# Mutating a minibinder against a DUF2726 domain-containing protein

The target was a DUF2726 domain-containing protein from *Prosthecobacter* sp.

Target sequence: MQPTPQAPDNAPARPISQPLLTRSESLFLACLENLSHQRCHIQCKPRLTDFLHDEALAGFQKICQRHIDFFIYRKEDWLPMLAIEFEDDDNSAEKSSRRMRDRKLVNDVLQSTGVPLVHVHAKEIDQIDTLVHKLTAAWHQRAAALET

Starting binder sequence: DLREQIEKFIKILKKMDLEDRDDFIKRLEKLLASADSPDPVNQFINVYKLVQIIKAVLEIAKKNDEKEYVKILQKHLKKVRKIFKKSADYFFDN

Computed backbone of the complex, before any changes:
Amino acid sequence: MQPTPQAPDNAPARPISQPLLTRSESLFLACLENLSHQRCHIQCKPRLTDFLHDEALAGFQKICQRHIDFFIYRKEDWLPMLAIEFEDDDNSAEKSSRRMRDRKLVNDVLQSTGVPLVHVHAKEIDQIDTLVHKLTAAWHQRAAALET
Amino acid sequence: DLREQIEKFIKILKKMDLEDRDDFIKRLEKLLASADSPDPVNQFINVYKLVQIIKAVLEIAKKNDEKEYVKILQKHLKKVRKIFKKSADYFFDN
């Protein structure tokens, strides 16, 4: 008796590959790609430890597996420019609760590096004026801070 | 010139037989009303909106197998994308 290539009915779930992004996150990524016109790098679901490697990670065990939804880098050198937390009306209660518990710590870590954290709600994909002004302001704030 | 490109696209749309043509034209007329904004952020937003409308109409033309209009729209989109690329210089400093 062997499993067929088709998944057996009532069998325990098998590990499968899953999409990295939800549908709304995928729509937002497409929006970011259109807006950026390849003038920056966009990273999906990075861990904080992917770009933070020093004392700014004090207490890093609490956040070492914490993801940021999107991270935007300067094209020429991959310098971190801004972080994006993407909020969806359909977020699970678990994701919303985790975000609240970790919010201050993530904000403190990013603030210590000078990288702005931008909160974007899924409805803002249809409110492009608001979205562009918010992203542009964060980018210019970061760029200005780097010159000092 | 963004105004010029919007006016050209309206002329193209008026020649096409599209179910939602009047809705696209209304969206373009709203865009035309703000086309001369001196604010570079607003200019970037306006060119982005124009690109998205052209892409939407292009996809309809492709689904309908309108080969002549597909070519016209692709040529127009290419021209507007050059404007869009230049408008992005303000936001993503080198």

Every structure and every effect on binding described here was predicted by computation, and none was measured.

## F84L

The first mutant, F84L, gave a large predicted loss against the starting design, which served as the reference. Phe84, in binder helix 4, had rested against the target's Asn34 and His37. With leucine the binder could not be placed reliably, suggesting that this patch favored a broad, flat ring.

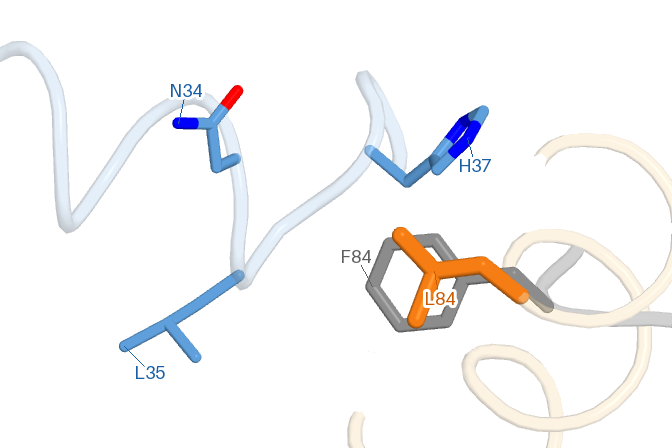
F84L beside target Asn34, Leu35 and His37, with the old side chain in gray, the new one in orange and target residues in blue. Dashes in these pictures mark polar contacts in a single prediction; the description keeps to bonds found in a majority of the models.

## I45M

I45M, in binder helix 3, also brought a large predicted loss. Ile45 had lain against target Asp129 and Val132, and the mutant had no convincing binding mode. A longer, more flexible methionine may have fitted this surface less snugly.

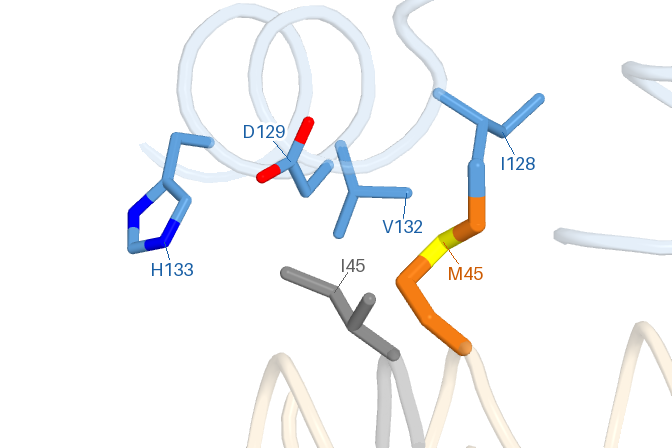
I45M with target Ile128, Asp129, Val132 and His133.

## A88R+N94M

Combining A88R and N94M produced a large predicted loss. Binder Ala88 had only grazed target Arg39, and the terminal Asn94 had brushed Arg39 and Glu76. No dependable complex emerged. An arginine beside Arg39 could cause crowding or repulsion, but neither mutation was tested alone.

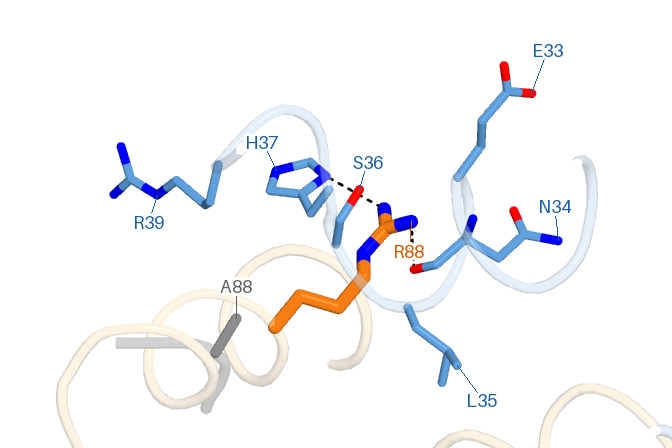
A88R near the target stretch from Glu33 to His37, and Arg39.

## Y48F+F91E

For Y48F+F91E the predicted loss was large. Binder Tyr48 had covered target Asn34, Leu35 and Ile128, while Phe91 had met Thr136 and made a backbone hydrogen bond to Trp139. The mutant's position on the target was uncertain. Exchanging a ring for a charge was chemically more drastic than removing a hydroxyl, although the pair could not show which mattered.

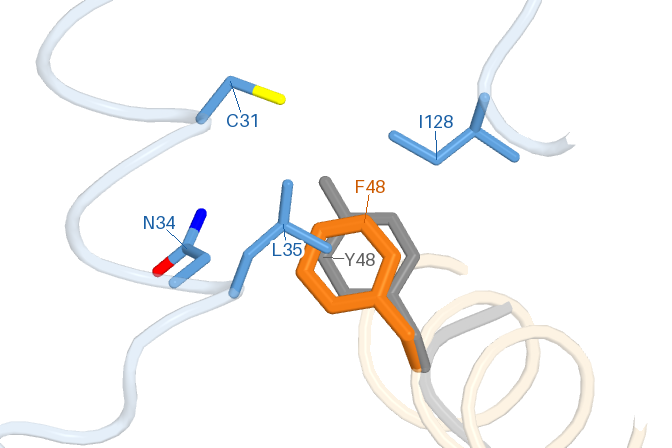
Y48F overlaid on the earlier design's pose, with target Cys31, Asn34, Leu35 and Ile128.

## D93M

D93M left predicted binding essentially unchanged and was not kept. At the end of binder helix 4, Asp93 had skimmed target Trp139, and methionine made similarly faint contact with Trp139 and Arg39. A backbone hydrogen bond between binder Lys85 and target Arg39 disappeared at no evident net cost.

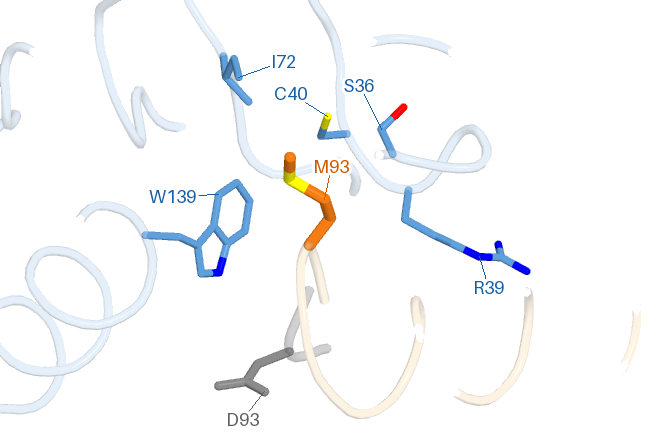
D93M with the old binder superposed on the new pose, near target Ser36, Arg39, Cys40, Ile72 and Trp139.

## D93Q

The prediction for D93Q was likewise neutral, so the starting design remained the reference. Glutamine hardly reached target Trp139 and His140, and binder Phe91 lost its backbone hydrogen bond to Trp139. Position 93 seemed tolerant, probably because it lay at the rim of the interface.

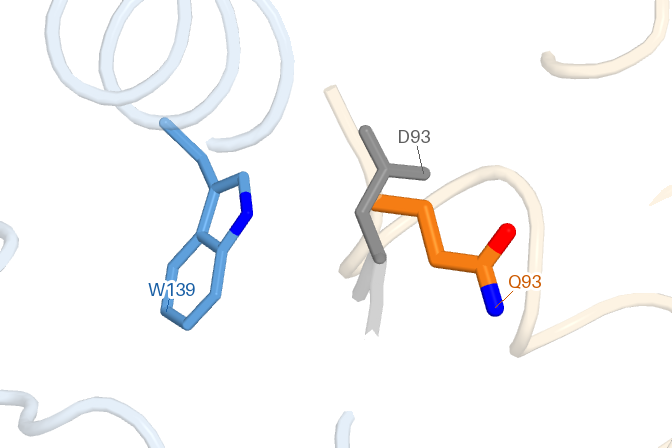
D93Q next to target Trp139.

## K49L

A large predicted loss followed K49L. In binder helix 3, Lys49 had leaned on target Ile128 and formed a salt bridge with Asp129. Leucine could offer a nonpolar surface but no countercharge, which may explain why the mutant found no well-defined placement.

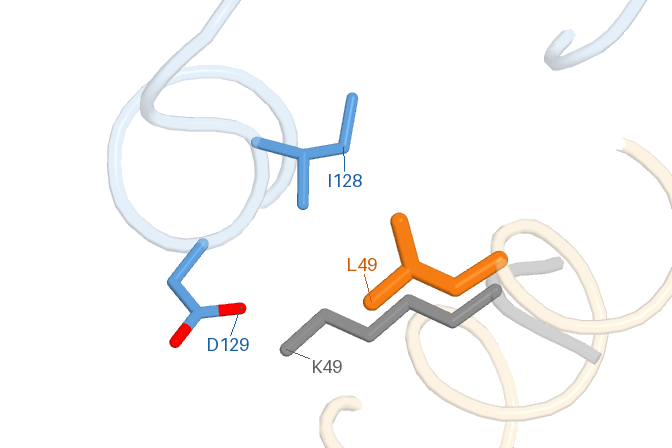
K49L facing target Ile128 and Asp129.

## D89T+F92Y

The double mutant D89T+F92Y suffered a large predicted loss. Binder Asp89 had formed a salt bridge with target Arg39, and Phe92 had nestled among Ser36, Arg39, Cys40 and Trp139. The new complex was too uncertain to interpret. Removing the charge, pushing a hydroxyl into a close-fitting site, or both could have been responsible.

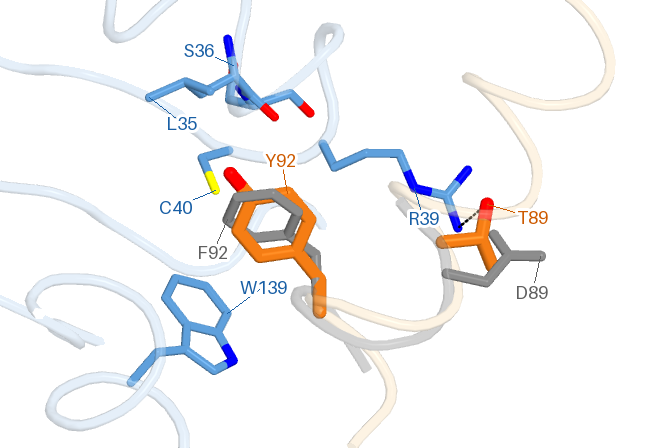
D89T+F92Y with target Leu35, Ser36, Arg39, Cys40 and Trp139.

## F84M

F84M caused a large predicted loss. Where Phe84 had met target Asn34 and His37, methionine supported no reliable arrangement. Together with the leucine result, this implied that hydrophobicity alone was insufficient here and that the ring's shape mattered.

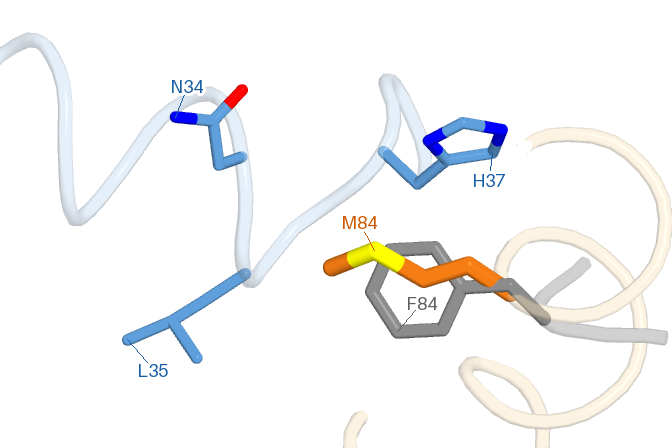
F84M against target Asn34, Leu35 and His37.

## R81D

R81D gave a predicted gain and became the reference. Arg81, in binder helix 4, had scarcely touched target His37, whereas aspartate sat against it and formed a hydrogen bond. A short carboxylate plausibly made a better partner for the imidazole than a long, positive side chain.

Other contacts shifted too. Binder Phe91 moved from target Thr136 to His140, Tyr90 stopped packing against His140, and Lys85 lost its backbone hydrogen bond to Arg39. Binder Asp93 also came close to the like-charged target Glu76, so the gain was the net result of several changes.

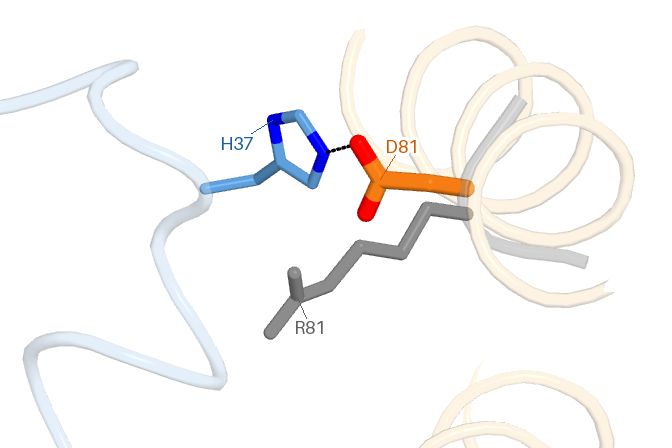
R81D beside target His37.

## I45L+D93E

Added to the new reference, I45L+D93E resulted in a predicted loss. Binder Leu45 retained target Asp129 and Val132 and also reached Ile128, while Glu93 traded the proximity to Glu76 for a salt bridge with Arg39. Those apparently favorable contacts did not explain the outcome. Binder Phe84 did lose the contact with target Leu35 that it had in the reference, which may have contributed.

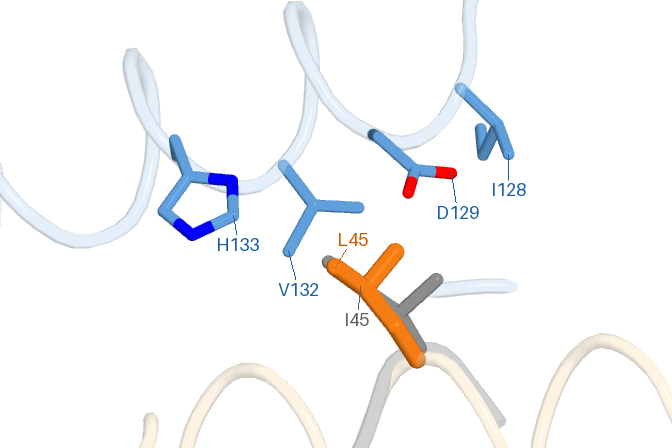
I45L among target Ile128, Asp129, Val132 and His133.

## D81E+F84I

With D81E+F84I came a large predicted loss. Binder Glu81 made no lasting contact where aspartate had bonded to target His37. Ile84 still touched His37 but gave up Asn34 and Leu35. Binder Lys85 also left His37, and Phe91 shifted from target His140 to Leu135 and Thr136. The fit around His37 appeared sensitive to side-chain length and shape, though the mutations' effects could not be separated.

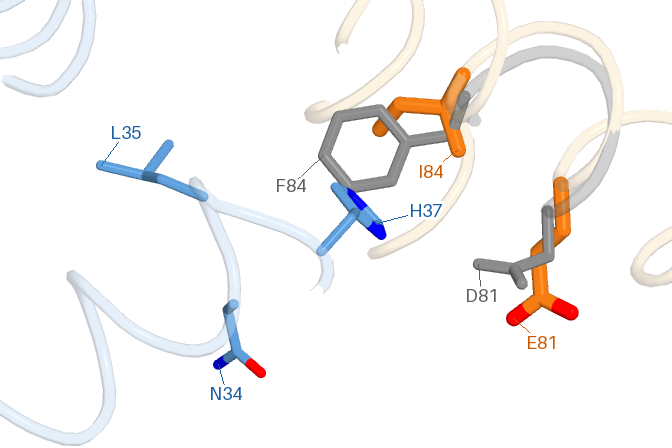
D81E+F84I with target Asn34, Leu35 and His37.

## F44E+F84L

F44E+F84L led to a large predicted loss. Phe44, in binder helix 3, had covered target Leu35 and Val132, and Phe84 had spanned Asn34, Leu35 and His37. The mutant could not be positioned with any certainty. Glutamate seemed poorly suited to the nonpolar patch, but F84L alone had already been very costly in the starting design.

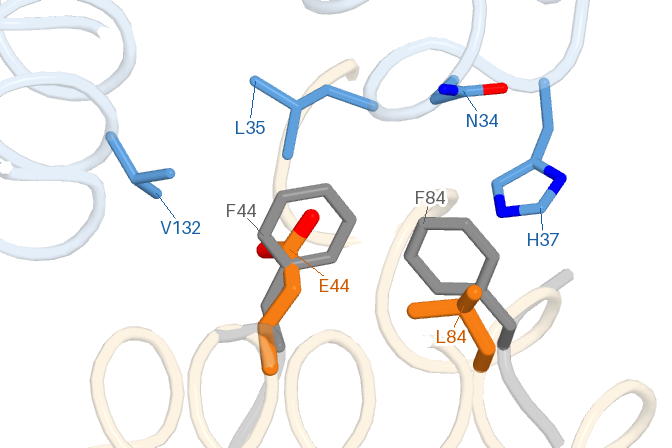
F44E+F84L near target Asn34, Leu35, His37 and Val132.

## F44W+Y48F

F44W+Y48F yielded a large predicted gain and joined R81D in the reference. Binder Trp44 stayed on target Leu35, exchanged Val132 for Thr136, and hydrogen-bonded to the Leu35 backbone. Phe48 kept the tyrosine's contacts with Asn34, Leu35 and Ile128. Further away, binder Phe91 added packing against target Thr136 and Trp139, and Asp93 was no longer close to Glu76.

Tryptophan's larger ring and its NH donor offered an attractive explanation. Neither mutation was tried alone, however, so removing the tyrosine hydroxyl may also have helped. That Phe48 was accommodated here pointed toward F91E as the likelier problem in Y48F+F91E.

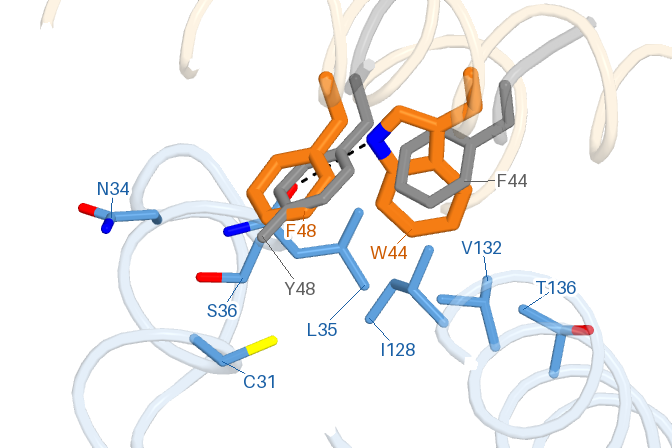
F44W+Y48F with target Cys31, Asn34, Leu35, Ser36, Ile128, Val132 and Thr136.

## F92L

Against this reference, F92L showed a large predicted loss. Leucine maintained contact with target Ser36, Arg39 and Trp139 but no longer reached Cys40. Binder Phe91 stopped packing against Trp139, and Asp93 again approached target Glu76. New contacts, from binder Trp44 to Val132 and a backbone hydrogen bond between Phe91 and His140, did not compensate. Leucine probably filled the site incompletely.

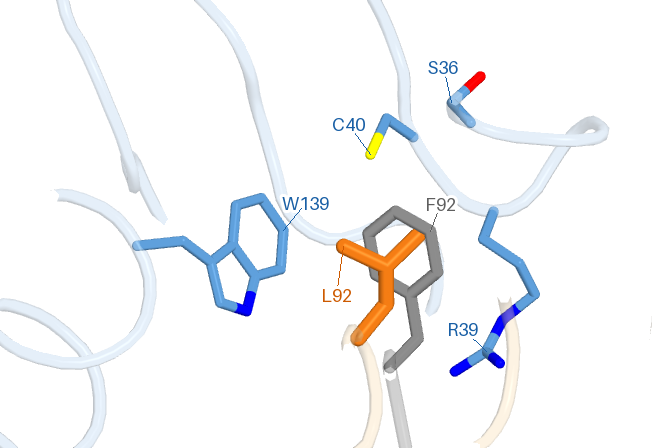
F92L among target Ser36, Arg39, Cys40 and Trp139.

## F92A

Truncation by F92A also meant a large predicted loss. Alanine touched only target Arg39, giving up Ser36, Cys40 and Trp139. Binder Trp44 regained Val132 but lost its hydrogen bond to the Leu35 backbone, suggesting that the ring at position 92 also helped seat helix 3.

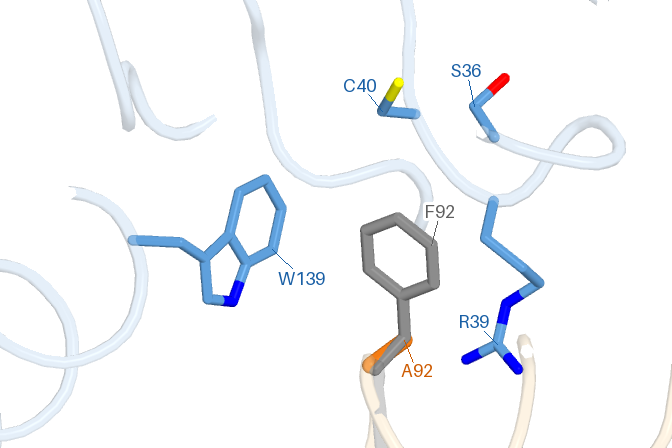
F92A with target Ser36, Arg39, Cys40 and Trp139.

## The final design: F44W+Y48F+R81D

The best design carried F44W+Y48F+R81D. It showed a large predicted gain over the start, and its interface was modelled with confidence.

Final binder sequence: DLREQIEKFIKILKKMDLEDRDDFIKRLEKLLASADSPDPVNQWINVFKLVQIIKAVLEIAKKNDEKEYVKILQKHLKKVDKIFKKSADYFFDN

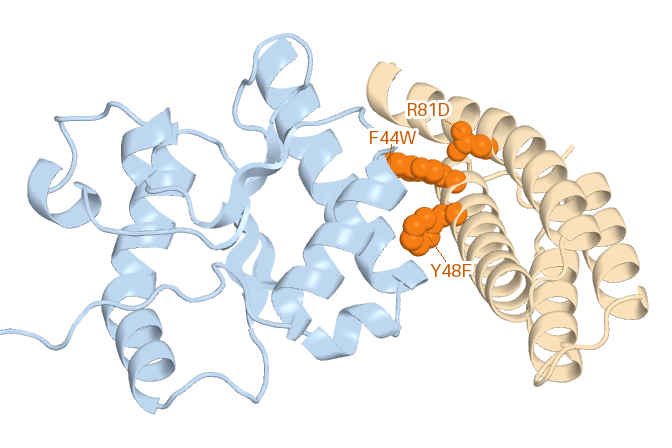
The whole final complex, with the target in pale blue, the binder in pale orange and side chains that differ from the start as orange spheres.

## What this target wanted from a binder

The predictions favored aromatic side chains presented by binder helices 3 and 4. Trp44 and Phe48, as a pair, covered target Leu35, with the indole bonding to its backbone. Phe84 lay against target Asn34, Leu35 and His37, and Phe92 filled the site formed by Ser36, Arg39, Cys40 and Trp139. Isoleucine was preferred to methionine at position 45. Phe91 covered target Thr136, Trp139 and His140, although its importance was never tested alone.

Around these, the predictions favored matched polar partners: binder Asp81 for target His37, Lys49 for Asp129 and, less certainly, Asp89 for Arg39. Position 93 tolerated methionine or glutamine without benefit.

They disfavored aliphatic replacements for the rings at 84 and 92, and leucine in place of the charge at 49. On the weaker evidence of double mutants, they also argued against glutamate at 44, 81 or 91, arginine at 88 and tyrosine at 92.